# Side-chain swaps in a minibinder against a Euryhalocaulis MmcQ/YjbR protein

A loop tyrosine, with an aromatic ring for packing and a hydroxyl for hydrogen bonding, marks this site on the MmcQ/YjbR family DNA-binding protein from Euryhalocaulis. The starting design was a 92-residue minibinder that met the site with two helices. All structures and outcomes described here were computed, and none was measured experimentally.

Target: MTLDEFNAACGALQATDLTHPFGPETFIWKVGGKMFAGGSQPAGQGFAKVSFKVPDDTFEILTQEDGVIPAPYMARAKWIQVATADGMANDAIADYLAFSHKTYAAKLTRAKRAELGLD

Starting binder: EELEEELEEVKEELDEILADLKEFIKENEDKLNKENLEEFLEFLEDMKDDLVDGIEEQFDFKDDDEEFSELFKEVEEELDELKKEVRRKVEQ

Structure prediction before any mutation:
Amino acid sequence: MTLDEFNAACGALQATDLTHPFGPETFIWKVGGKMFAGGSQPAGQGFAKVSFKVPDDTFEILTQEDGVIPAPYMARAKWIQVATADGMANDAIADYLAFSHKTYAAKLTRAKRAELGLD
Amino acid sequence: EELEEELEEVKEELDEILADLKEFIKENEDKLNKENLEEFLEFLEDMKDDLVDGIEEQFDFKDDDEEFSELFKEVEEELDELKKEVRRKVEQ
């Protein structure tokens, strides 16, 4: 998945916004103020390293695959990083981004979800 | 007995989380400036929340347990001190 494809997929999800906590080359996406995905493109690479939360039992399966690792510093929270171009198919990444988004949207208050149109 | 073992396990996990947060700050402090400082501090808080939530789910304890509550409060206080230090370094 390219960085443009990653950002398009995240931006298409409801009530999201983009931040750059490590400078203009890193992309952290939030839903209602909660982060759900991150991406950056290594220099000279045609793909982005992307990270997001997955279901607990899925985490154990996915991190055994070539090109998918526990996300640095976020393994305890069951985040993975797709670290290579062939680590995961684009449609699978899009499905997990939607799962991560839904998971964090569910942690918002009922009032906040109603405000953002996420109920 | 069993509660004491759980408290020790929770404390070890929280200490590891704090160590990871400190290392993450060290690895990224050169990228920080006045423009991204607030977003970075919010990111640290999000990291802590997610990592701590995993512990709360793993050990399934109740909010009214004072000993567990004190351990989580210590993490909040330590992160607040780390955030103050980061802010001071960037604003120099």

Each variant was compared with the parent sequence, meaning the best design up to that point. Swapped residues always belong to the binder.

## 1. Glu13Pro + Phe43Asn + Leu51Arg

The modelled interface deteriorated sharply, and no reliable pose emerged. In the parent sequence, Glu13 and Leu51 had engaged the target's Arg76, while Phe43 lay against its Pro21, Phe22, Ile28 and Met35. A helix-breaking proline, a lost hydrophobic ring and a positive charge near Arg76 could each have contributed.

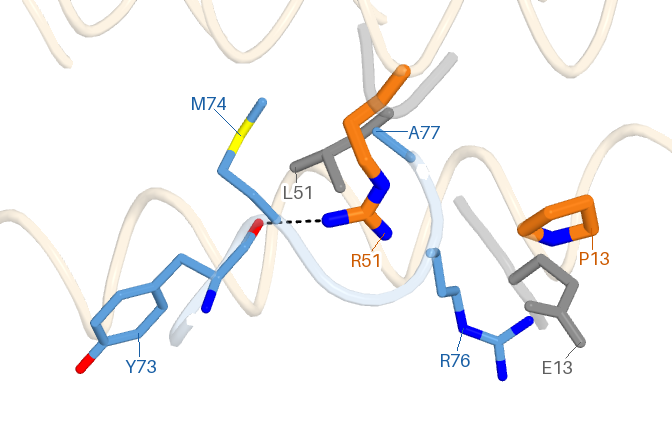
Leu51Arg and Glu13Pro near target Tyr73, Met74, Arg76 and Ala77, with old side chains gray, new ones orange and target residues blue. Dashes in these pictures mark polar contacts in a single prediction; some don't hold up in repeat predictions, and the text doesn't count them.

## 2. Met47Phe

With this swap, the modelled interface deteriorated. Like methionine, phenylalanine rested on the target's Tyr73 and Met74, but binder Leu51 lost touch with Met74. The rigid ring may have fitted less well than a flexible chain.

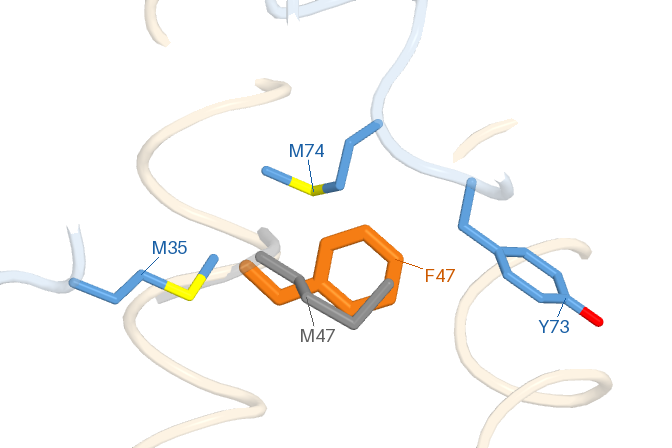
Met47Phe with target Met35, Tyr73 and Met74.

## 3. Asp46Gln

The modelled interface held steady. Glutamine gave up aspartate's salt bridge to target Lys30, kept contact with Met35, and added packing on Lys34 and a hydrogen bond to the Met35 backbone. The exchange appeared to be even.

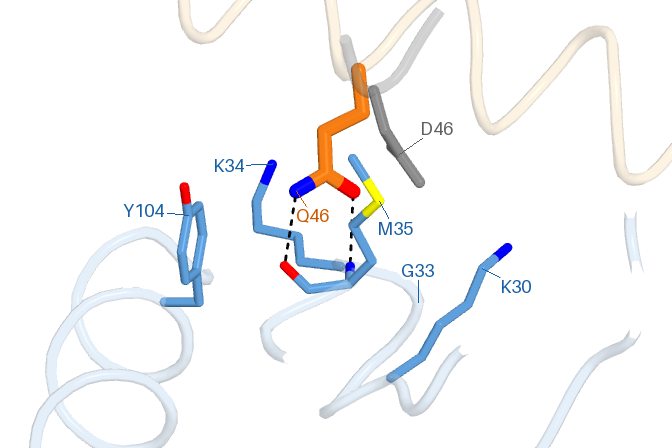
Asp46Gln beside target Lys30, Lys34 and Met35.

## 4. Asp50Gln

The modelled interface improved, and this variant became the parent sequence. Glutamine retained aspartate's packing on target Met74 and Tyr104 and its hydrogen bond to Tyr104. It also lay against Met35 and hydrogen-bonded to Trp79 and the Met35 backbone, probably because the longer amide can both donate and accept. Binder Asp46 moved from target Lys30 to Lys34 and the Met35 backbone, while binder Met47 left Met74.

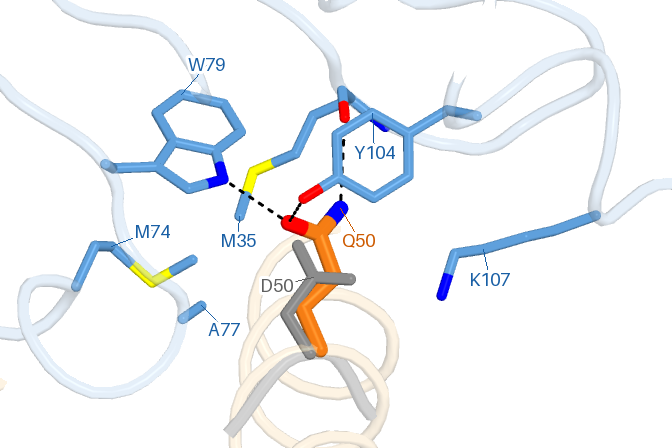
Asp50Gln among target Met35, Met74, Trp79 and Tyr104.

## 5. Asp20Asn + Asn28Asp + Lys31Asn

Together, these swaps made the modelled interface deteriorate. Position 20 now only grazed target Tyr73, and positions 28 and 31 largely let go of target Phe22. Binder Glu16 and Ile17 also lost target Arg76. Weaker cover of the aromatic rings may have mattered, despite new Tyr73 contacts from binder Ile17 and Leu21.

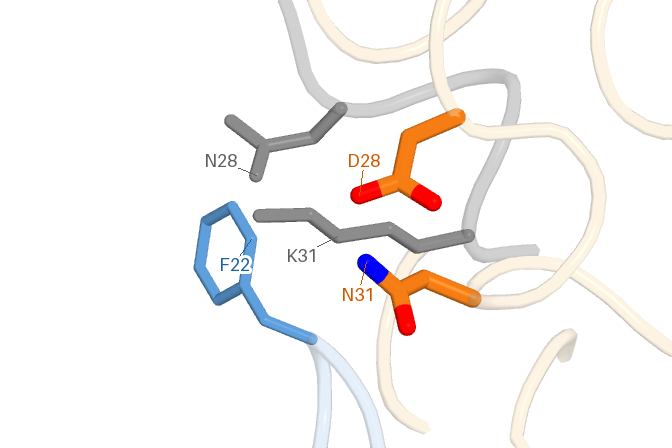
Lys31Asn and Asn28Asp near target Phe22.

## 6. Leu18Ile

A large deterioration of the modelled interface followed, although neither side chain consistently touched the target. Binder Ile17, Asp20 and Lys31 lost their packing on target Arg76, Tyr73 and Phe22, respectively, and new salt bridges elsewhere did not compensate. Beta-branched isoleucine may have disturbed the binder's own helix packing.

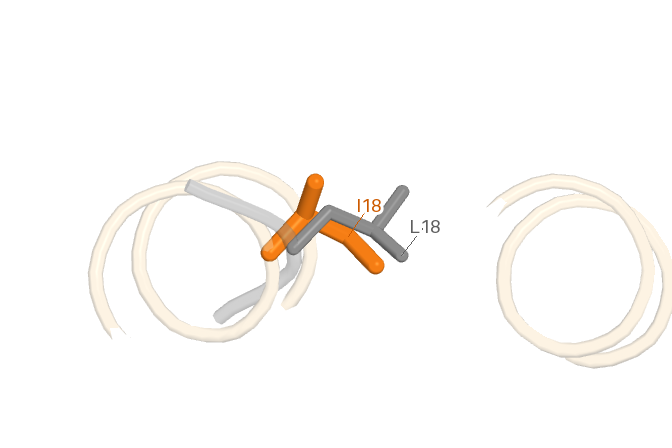
Leu18Ile, with no target residue close enough to draw.

## 7. Glu1Gln

The modelled interface improved, so the swap was carried forward. Neither residue made lasting contact with the target from this terminal position, and the contacts did not explain the gain.

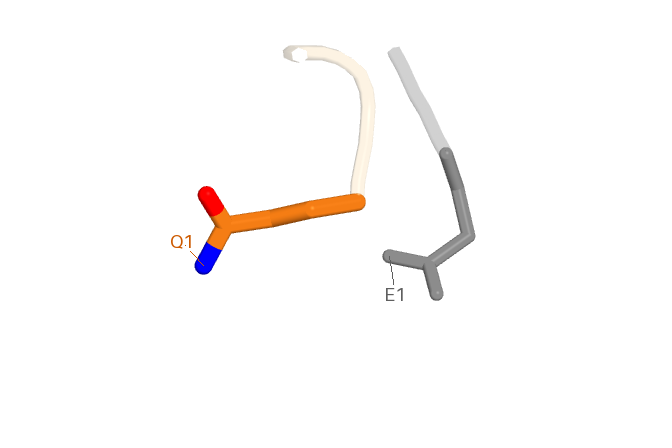
Glu1Gln, with no target residue near enough to show.

## 8. Asn36Ile + Asp46Gln + Gln50Glu

Here the modelled interface deteriorated greatly, and the pose shifted. Ile36 kept target Pro21 and added Gly23, while Gln46 added packing on Met35. Glu50 kept its hydrogen bond to target Tyr104 but lost those to Trp79 and the Met35 backbone. A carboxylate cannot donate as an amide does, which made Gln50Glu a plausible but unproven cause.

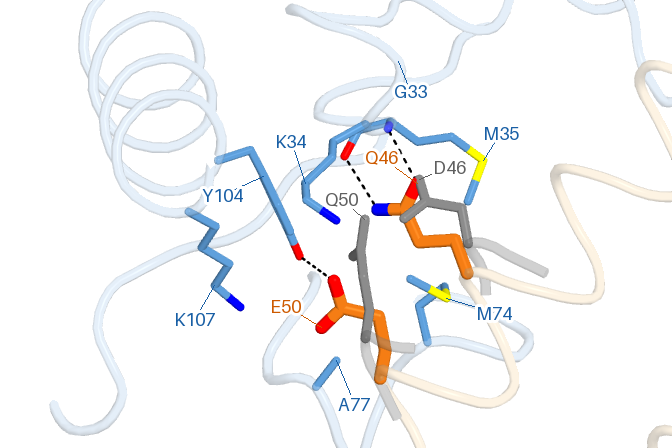
Gln50Glu and Asp46Gln near target Lys34, Met35, Met74 and Tyr104.

## 9. Glu42Asp

The modelled interface was essentially unchanged. The shorter aspartate scarcely reached target Lys30, suggesting that glutamate's salt bridge there had contributed little.

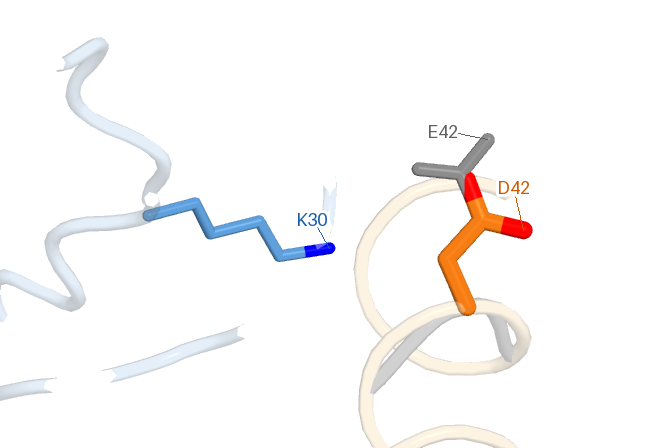
Glu42Asp opposite target Lys30.

## 10. Leu51Glu

This swap left the modelled interface about level. Glutamate kept leucine's contact with target Met74 and added a salt bridge to Arg76 and hydrogen bonds to the Arg76 and Ala77 backbone. The cost of desolvating a charge, or the loss of binder Glu27's packing on target Tyr73, may have offset these gains.

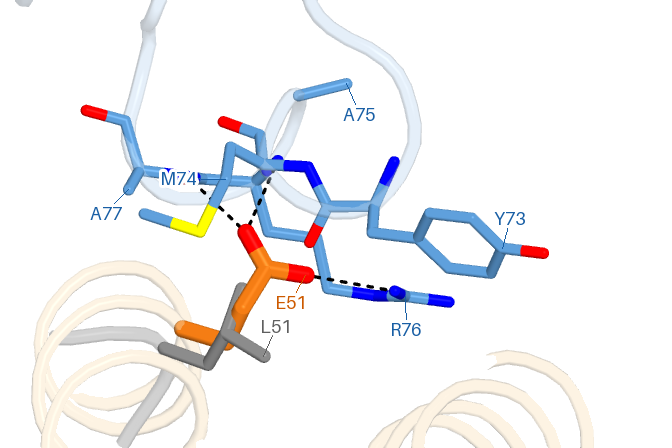
Leu51Glu beside target Met74, Arg76 and Ala77.

## 11. Ile17Thr + Glu39Val + Phe43Ile

The modelled interface deteriorated. Thr17 drew back from target Arg76, Val39 lost Thr19 and the hydrogen bond to the His20 backbone, and Ile43 no longer reached Phe22. Binder Asp20 and Glu27 also released target Tyr73. All the replacements were smaller and beta-branched, so lost reach or poorer helix formation may have been responsible.

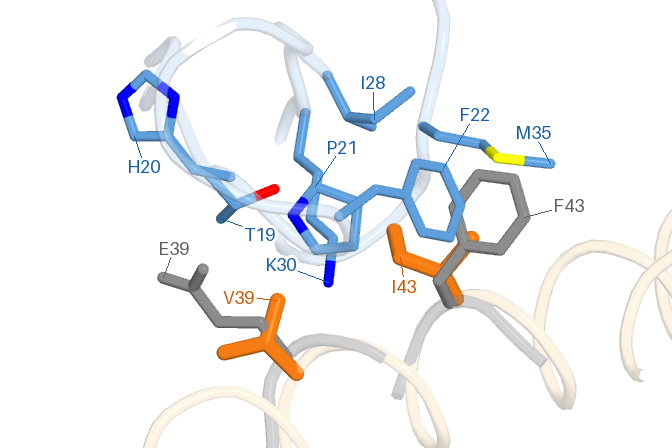
Phe43Ile and Glu39Val near target Thr19, His20, Pro21 and Phe22.

## 12. Glu23Asp + Glu27Met + Glu42Asp

No appreciable change appeared in the modelled interface. Met27 only brushed target Tyr73, but Asp23 formed a hydrogen bond to it, perhaps replacing the one from Glu27. Asp42 again fell short of a salt bridge with target Lys30.

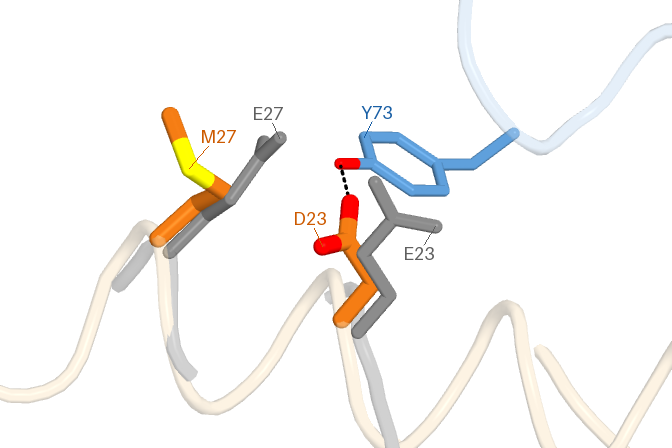
Glu23Asp and Glu27Met around target Tyr73.

## 13. Glu23Lys + Asn28Lys + Gly54Ala

The modelled interface improved, and the parent sequence took on all three swaps. The lysines preserved their predecessors' packing, Lys23 on target Tyr73 and Lys28 on Phe22. Unlike glycine, Ala54 rested against target Arg76, as binder Ile55 now did too. Alanine may have steadied the helix, and lysine suits aromatic faces, but no variant separated these effects.

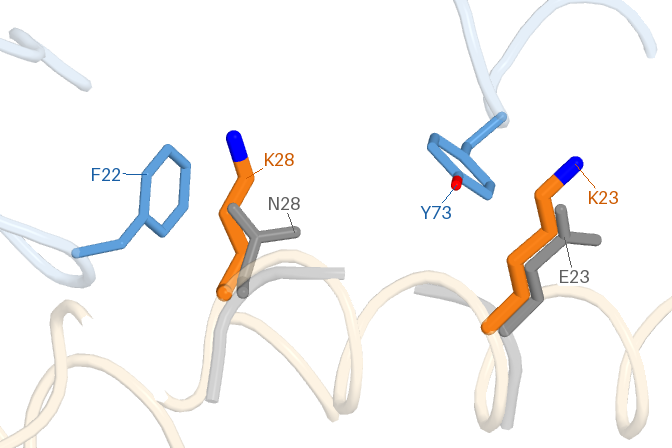
Glu23Lys and Asn28Lys with target Tyr73 and Phe22.

## 14. Ile55Val

The modelled interface stayed much the same. Valine, one methylene smaller, all but lost isoleucine's contact with target Arg76, which therefore seemed dispensable.

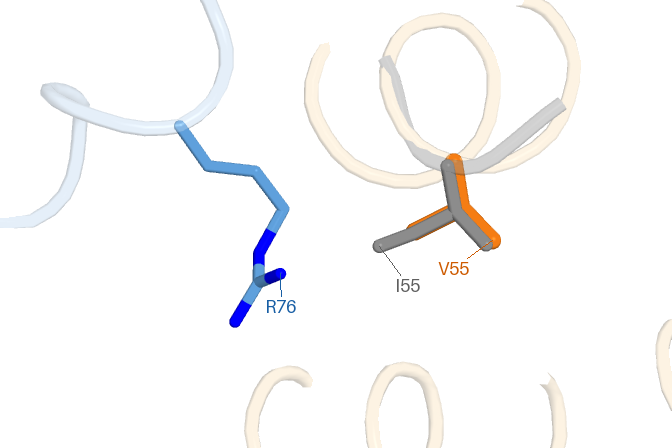
Ile55Val next to target Arg76.

## 15. Glu39Asp

Shortening this acid neither helped nor harmed the modelled interface. Aspartate still lay against target Thr19 and Pro21, and the missing hydrogen bond to the His20 backbone apparently cost little.

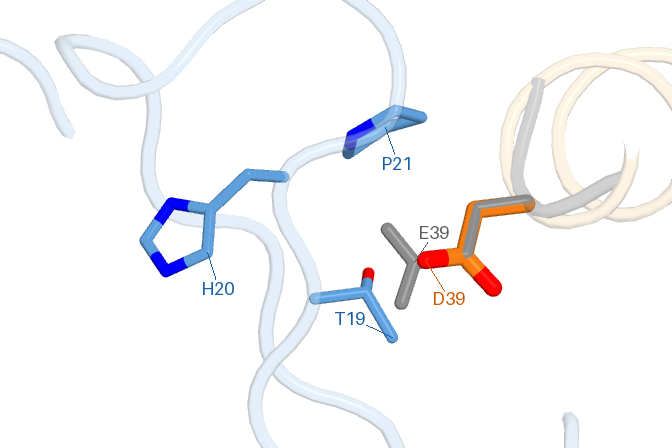
Glu39Asp alongside target Thr19, His20 and Pro21.

## 16. Phe43Tyr

The modelled interface remained comparable. Tyrosine covered the same target residues as phenylalanine, namely Pro21, Phe22, Ile28 and Met35, and its hydroxyl added no hydrogen bond to the target.

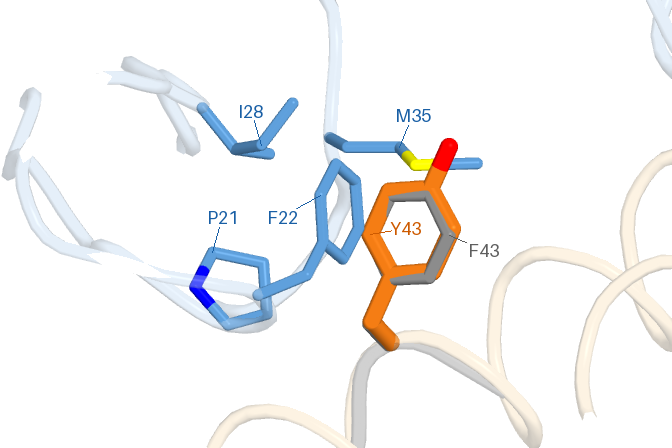
Phe43Tyr against target Pro21, Phe22, Ile28 and Met35.

## The final design and the target's preferences

The best design was variant 13, carrying Glu1Gln + Glu23Lys + Asn28Lys + Asp50Gln + Gly54Ala. Its interface was confidently predicted and far better than the starting model's.

Final binder: QELEEELEEVKEELDEILADLKKFIKEKEDKLNKENLEEFLEFLEDMKDQLVDAIEEQFDFKDDDEEFSELFKEVEEELDELKKEVRRKVEQ

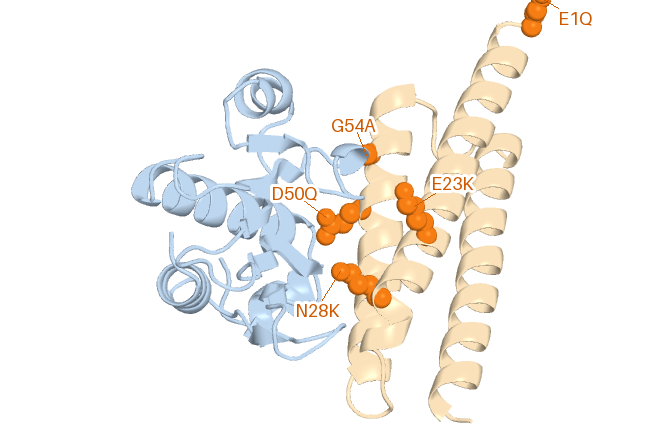
The final complex, with the target pale blue, the binder pale orange and side chains that differ from the start as orange spheres.

The predictions favored glutamine at binder position 50, hydrogen-bonding to target Trp79, Tyr104 and the Met35 backbone. They also favored covering the target's loop residues: Pro21 and Phe22 with aromatic rings at binder positions 24, 40 and 43, and Tyr73 with Phe24, a flexible Met47 and a nearby hydrogen-bond partner. Lysines at binder positions 23 and 28 and alanine at 54 were favored as a set.

In the final model, target Arg76 met acids at binder positions 13 and 16 and aliphatic side chains at 17, 54 and 55, while binder Asp53 paired with target Lys107. Individual salt bridges to target Lys30 appeared optional, and an extra one to Arg76 brought no net gain. Binder Glu57 remained close to the like-charged target Asp56, an untested possible repulsion.

The predictions disfavored phenylalanine at binder position 47 and isoleucine in place of Leu18, even though the latter lay outside the interface. Combinations that included a proline in the first helix, an acid at position 50 or a nonaromatic residue at position 43 also fared poorly.